# Nanobody design against a TlpA family protein disulfide reductase

The target is a TlpA family protein disulfide reductase from Chloroflexota, possibly one domain of it.

Target sequence: MTTPTSSDRDTTAARPPNARRRWWRYTAPFVTIAAVAGAVVALSRPWQKPTGYPPGSAALREAERLGALDPFAPKVGQAAPDFALWSLDGQTVRLSDFRGRVVLINFWATWCGPCRGEMPEIEAVYREFKDQGFMVLAINEENTSLDQARKLASDFRDELDLTFPILLDGPDGQVFRQYRLYGLPSSFIVDKEGVIRTVRFGPLNRDFLRAKLEEARRGGT

Starting nanobody, numbered sequentially along the chain: QVQLVESGGGLVRPGGSLRLSCAASGSDGEIYSMGWYRQAPGKQRELVARIDDRENTYYADSVKGRFTISRDNAKNAVYLQMNSLKPEDTAVYYCNAIVEGDISLYYWGQGTQVTVSS

A model of the two together, with the target as the first chain:
Amino acid sequence: MTTPTSSDRDTTAARPPNARRRWWRYTAPFVTIAAVAGAVVALSRPWQKPTGYPPGSAALREAERLGALDPFAPKVGQAAPDFALWSLDGQTVRLSDFRGRVVLINFWATWCGPCRGEMPEIEAVYREFKDQGFMVLAINEENTSLDQARKLASDFRDELDLTFPILLDGPDGQVFRQYRLYGLPSSFIVDKEGVIRTVRFGPLNRDFLRAKLEEARRGGT
Amino acid sequence: QVQLVESGGGLVRPGGSLRLSCAASGSDGEIYSMGWYRQAPGKQRELVARIDDRENTYYADSVKGRFTISRDNAKNAVYLQMNSLKPEDTAVYYCNAIVEGDISLYYWGQGTQVTVSS
């Protein structure tokens, strides 16, 4: 992830958690994953974010495997499951209210390091295209009471100066489970007719998002 | 797959103390943070305390000054020292762990009951 910040692109990441690179792990995927060690040095550097992790980390591959095996997980070409959630500002927001626009559905939480890394990238594209039929619905998966989630998400929003709608899924993660997700961030790009055109597990960057927005706008019907 | 086992719950009088423990096993990645949530009957689950791998902490306002979270990375364990307990602290307490990667995965324990009553 890391994106290319700046005319460049970094850096930084959150795994810390073992960011490393990938190659971390041995569970079910462990049986299939060679022990090519990516040594994850504890990257506890204050600034160094995590950008990033190596592409194809064990966690990402596991999330992709689980999604591919679930016959009920939403897939490209299917209608995105509808939902109705409260926004941080107390409005009820439904996915189906946005027919006629391309929608990024983004699942995130304040405790999610890679989510934090991608939010400025999403915001930049949102500001660039919101008046051209692009919407972002950022669904918070704090897994706490709505009041506590609202406070945490509002602080996060204000810190990062985010302007797109943030919606609250509540303590049970009902929409997260309806989408059959296992990890964060996870994203779906939905076209003007409500059909899923992209499923993305793991962080976005602005170049990826612009390309997929253009595909969804052009590939119209 | 990470499995979490909580212990240390029980019955205690108001003003008393308990120490909850949660041990993680089966991790195939580094555990980035661990935390405690609680759910009282008829209420929504809330985050009580969380500690990350750099030992930054979060506490709910209702427990600040009374509860202390700590971790032992060698044991992949997290602890919640609960002092000055009140009847409103009565709940099932759940351990949570986050395994970090370029996607974050999180895991829950089965819960341990804490009851504060005369």

All structures and binding effects here are computed predictions, not measurements.

Step 1. According to the structural model, Y32W with I103K sharply decreases binding. The binder's Y32 in CDR1 touches target P17, and I103 in CDR3 sits against target A59, L60, G183 and L184. The variant cannot be placed reliably. A charge on that nonpolar patch is a plausible cause, though the larger tryptophan may contribute.

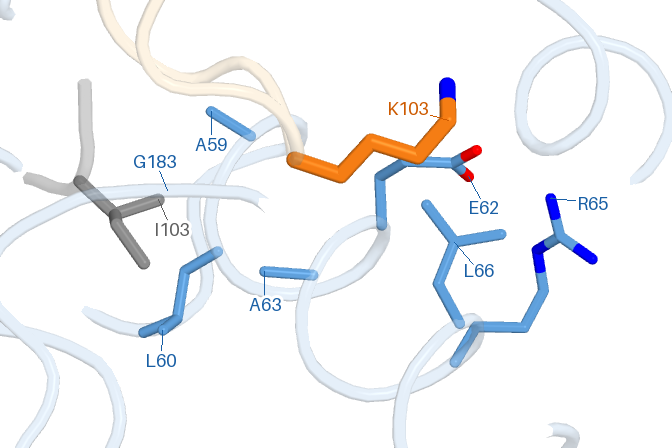
I103K overlaid near target A59, L60 and G183, with the old side chain gray, the new one orange and target residues blue. Only one of the repeated predictions is pictured each time, with dashes for its possible hydrogen bonds; the text follows the consensus of the predictions, so the two can differ.

Step 2. The predicted takeaway for E30G with G101D: binding holds about steady. Both loop positions only graze the target beforehand. Afterwards G30 brushes target Y53 and D101 meets target G56, while the binder's E100 trades its hydrogen bond to Y53 for one to the target's G113 backbone. Gains and losses seem to cancel, and neither swap is kept.

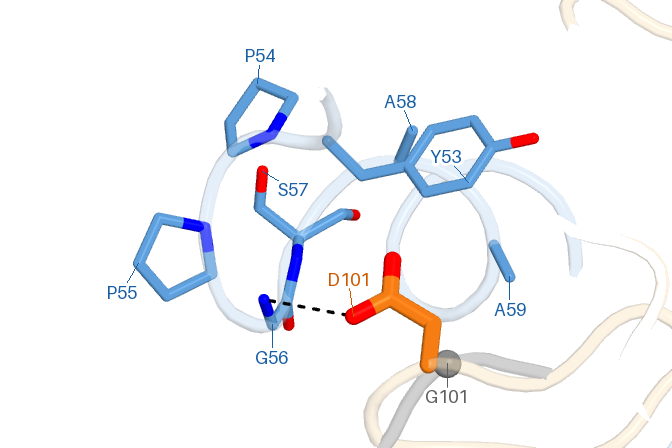
G101D beside target Y53, G56 and S57.

Step 3. For E100M with Y106I, predicted binding is lower. The binder's E100 touches target P17 and hydrogen-bonds to target Y53, whereas methionine finds no lasting partner. I106 keeps the tyrosine's contact with target W111 and adds L184, but framework R45 loses its bond to the target's N143 backbone. The lost polar contacts may explain the drop.

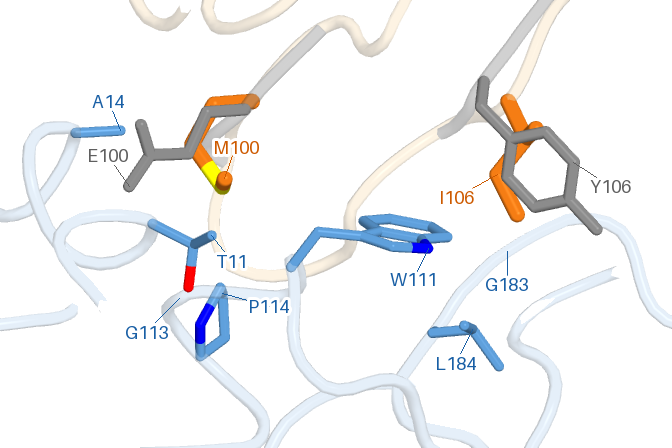
E100M and Y106I with target W111, P114 and L184.

Step 4. In the model, G101D with I103P greatly weakens binding. No dependable arrangement emerges. Since G101D is tolerated in step 2, suspicion falls on proline, which removes the isoleucine's reach toward target L60 and L184 and constrains the CDR3 backbone.

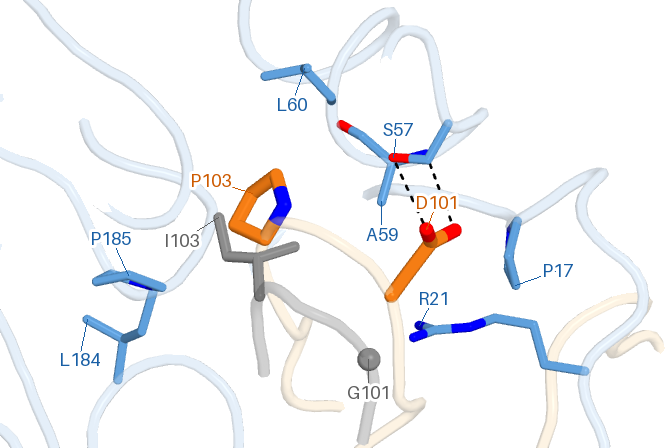
G101D and I103P with target S57, L60 and L184.

Step 5. The computed result for Y58T with D102S: binding deteriorates severely. The binder's Y58 in CDR2 hydrogen-bonds to target Q148 and touches L152, while D102 in CDR3 lies against target Y53 and L60 and bonds to S57. With both side chains shortened, the complex is too uncertain to show which loss matters.

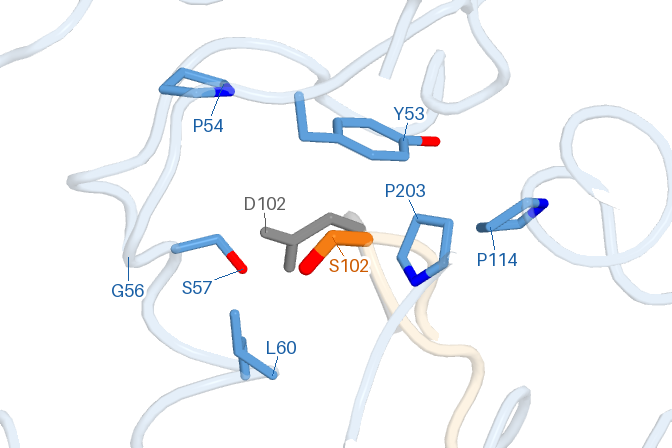
D102S overlaid near target Y53, S57 and L60.

Step 6. For E100L, expected binding is much lower. Leucine cannot make the glutamate's hydrogen bond to target Y53, and the model finds no trustworthy placement. Together with step 3, this suggests that the starting arrangement relies on that polar contact.

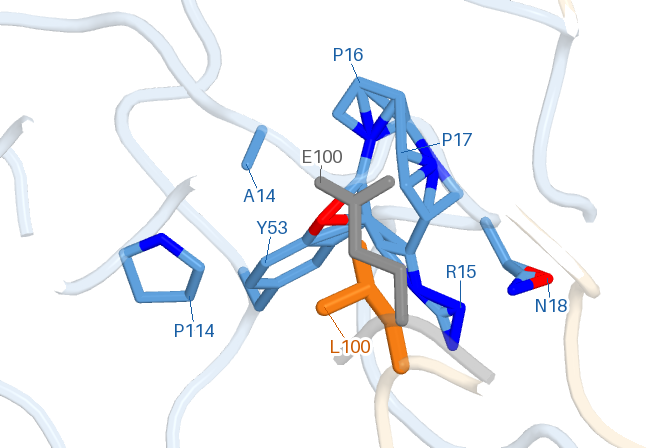
E100L overlaid near target P17 and Y53.

Step 7. According to the model, D102A greatly increases binding. Alanine gives up the hydrogen bond to target S57 but still touches Y53 and L60, and the nanobody docks differently. The binder's Y32 now meets target W111, Y58 lies on target T144, S145 and P171, and I103 also reaches target A63 and F201. A small, uncharged side chain probably suits this hydrophobic spot better than a carboxylate, which is costly to strip of water. This becomes the best design so far.

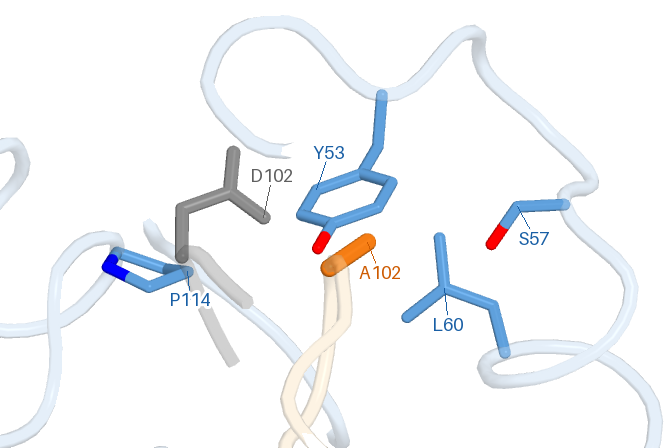
D102A near target Y53, S57 and L60, with the old binder overlaid on the new pose.

Step 8. The predicted takeaway for R50E with S104L: binding falls steeply. The binder's R50 in CDR2 rests on target N143, and S104 in CDR3 touches target W111 while pairing backbone to backbone with L184. The variant has no reliable docking position. Leucine may crowd the backbone pairing, or the charge reversal may be responsible.

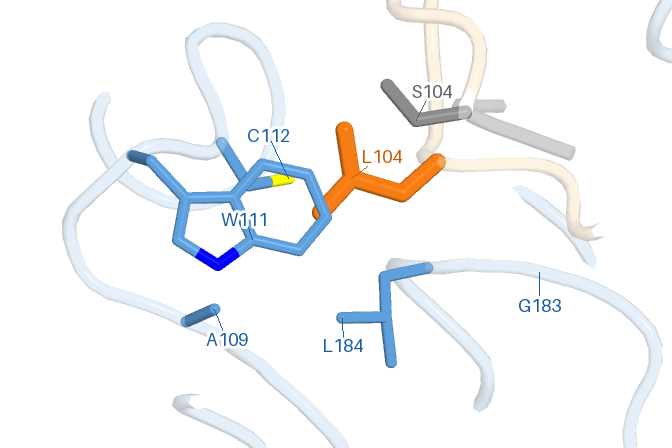
S104L overlaid near target W111, G183 and L184.

Step 9. For E30Y, modelled binding is about steady. The CDR1 glutamate has no lasting target contact, and tyrosine only skims target P46. The binder's R45 moves away from the like-charged target R177, without a clear benefit. The swap is set aside.

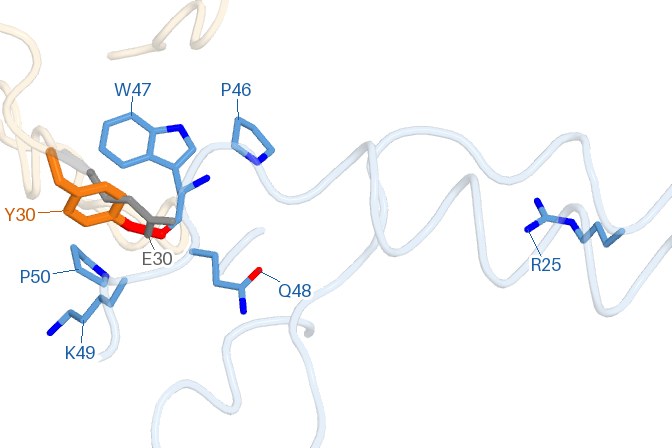
E30Y beside target P46, W47 and K49.

Step 10. In the model, S104A leaves binding essentially unaffected. Alanine keeps both the contact with target W111 and the backbone hydrogen bond to L184, so the serine hydroxyl appears dispensable. The binder's I103 gains target G202 while L105 loses target Y182. The best design so far retains serine.

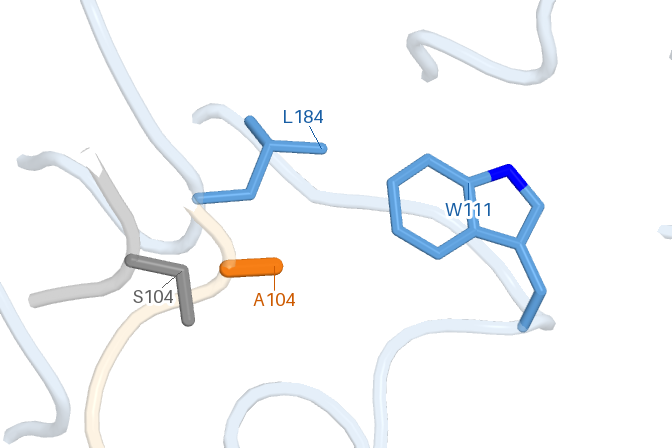
S104A with target W111 and L184.

Step 11. The computed result for Y58T: binding deteriorates sharply. Threonine loses the tyrosine's hold on target T144, S145 and P171. The nanobody shifts, with framework Q44 and R45 returning to contacts seen in the starting design and Y32 leaving target W111. The broad ring at 58 seems to anchor the newer arrangement.

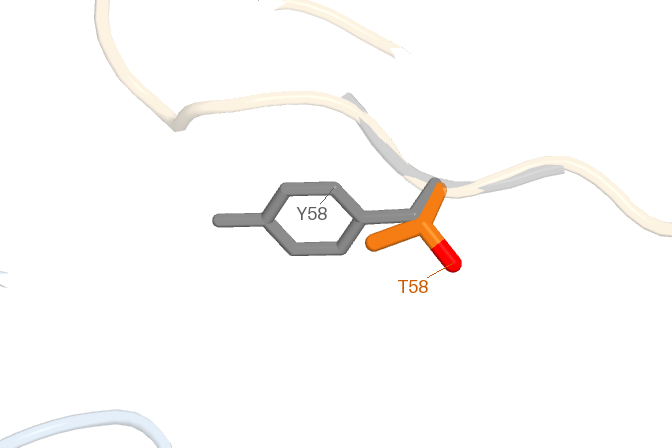
Y58T, with the old binder overlaid on the new pose and no target residue close enough to draw.

Step 12. For A102K with Y107R, predicted binding is far lower. R107 forms a salt bridge with target E62, which the tyrosine only brushes. However, K102 loses the alanine's contacts with target Y53 and L60, and the binder's I103 and L105 both leave target A63. A long, charged residue at 102 probably unseats CDR3, though neither swap is tested alone.

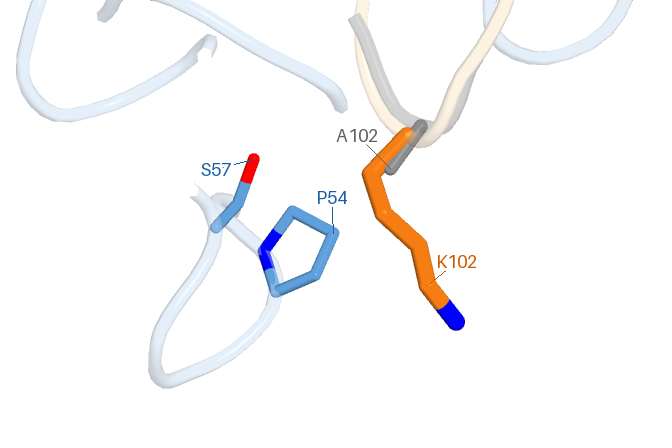
A102K near target P54 and S57, with the old binder overlaid on the new pose.

Step 13. According to the model, R54Y with I103L strongly decreases binding. Position 54 in CDR2 has no stable target contact with either residue. Leucine at 103 keeps target L60, G183, L184 and F201 but loses A59 and A63, and the binder's Y32 leaves target W111. This suggests that isoleucine's shape matters as well as its hydrophobicity, although an indirect effect of Y54 is possible.

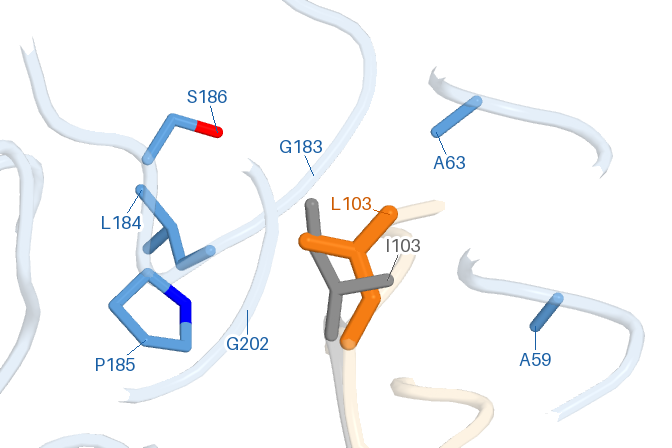
I103L among target A59, A63, G183 and L184.

Step 14. The predicted takeaway for I98P: binding drops heavily. Proline still touches target W111, as isoleucine does, so the local contact does not explain the result. The nanobody docks differently, perhaps because proline distorts the base of CDR3.

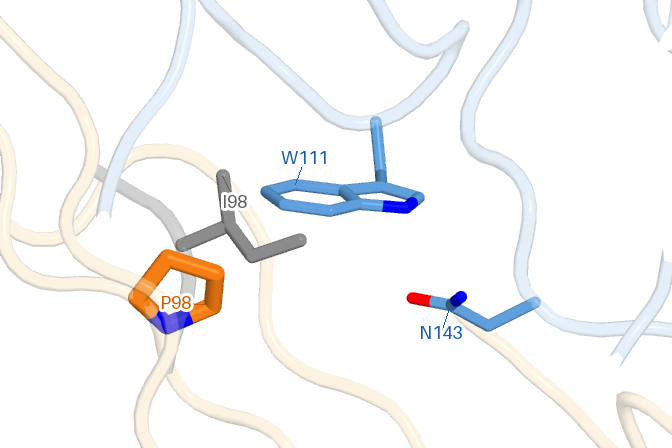
I98P with target W111 and N143.

Step 15. For E30Y with E100L, expected binding is higher. Y30 lies against target W47, K49 and P50, where glutamate has no lasting contact. L100 nestles against the target's Y53 and W111 rings, and the binder's D53 gains a salt bridge to target K49.

E30Y alone is neutral in step 9, so the gain appears to need leucine, alone or together with the tyrosine. Unlike in step 6, the E100 being replaced only grazes target Y53, so there is probably little to lose by making it nonpolar. Both swaps join D102A in the best design so far.

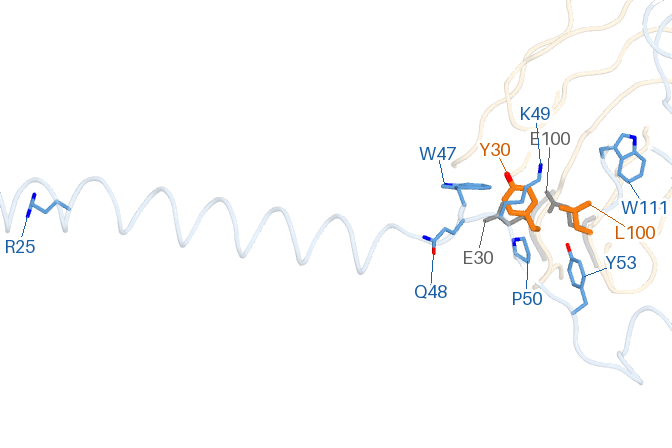
E30Y and E100L with target W47, K49, P50, Y53 and W111.

Step 16. In the model, R54K leaves binding about the same. Neither side chain holds a contact with the target, and the positive charge is preserved. The swap is not carried forward.

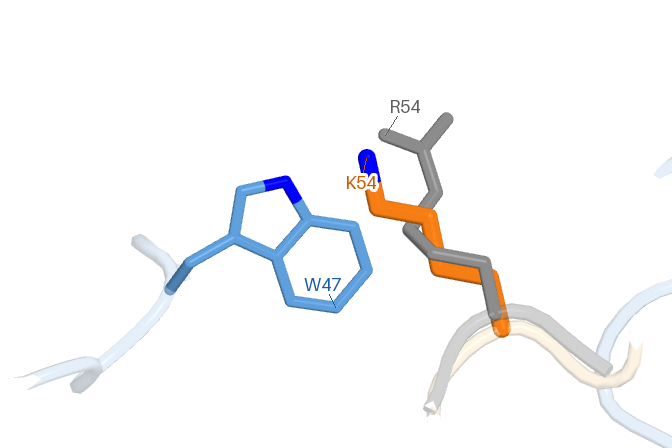
R54K near target W47, with the old binder overlaid on the new pose.

Step 17. The computed result for L100F with L105R: binding deteriorates greatly. The binder's L100 sits against target Y53 and W111, and L105 covers target A59, E62, A63 and Y182. The variant cannot be positioned with any certainty. Phenylalanine may be too bulky, or arginine may suit the mostly nonpolar patch poorly despite the nearby E62.

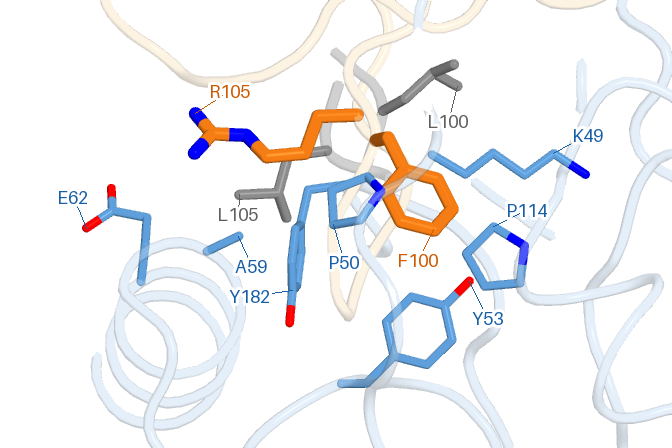
L100F and L105R with target Y53, A59, E62 and Y182.

The best design overall comes from step 15 and carries E30Y, E100L and D102A. It is predicted to bind far better than the starting nanobody, with a confidently modelled interface.

Final sequence: QVQLVESGGGLVRPGGSLRLSCAASGSDGYIYSMGWYRQAPGKQRELVARIDDRENTYYADSVKGRFTISRDNAKNAVYLQMNSLKPEDTAVYYCNAIVLGAISLYYWGQGTQVTVSS

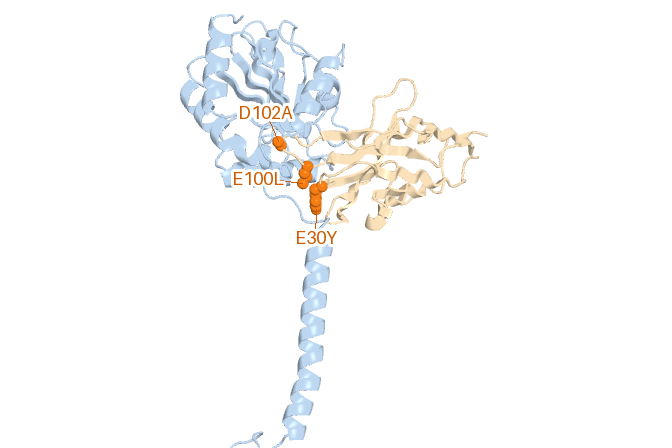
The final complex, with the target pale blue, the binder pale orange and the side chains that differ from the start as orange spheres.

The predictions favor a largely hydrophobic CDR3 at the center of the interface. On the binder, that means small, uncharged A102 beside target L60, isoleucine at 103 between the target's A59–A63 helix and L184, and leucine at 105 toward target Y182. Serine or alanine fits at 104, whose backbone pairs with target L184. The binder's Y106 adds hydrogen bonds to target N143 and the Y182 backbone, while Y32, I98 and L100 gather around target W111.

At the edges, the models favor the binder's Y58 ring over target T144, S145 and P171, and Y30 against the target's W47–P50 loop. Leucine at 100 is favored only in the company of A102 and Y30.

They disfavor aspartate at binder position 102, proline at 98 and threonine at 58. Less certainly, because these swaps come in pairs, they argue against replacing I103, adding bulk at 104, or putting long, charged residues at 102 or 105.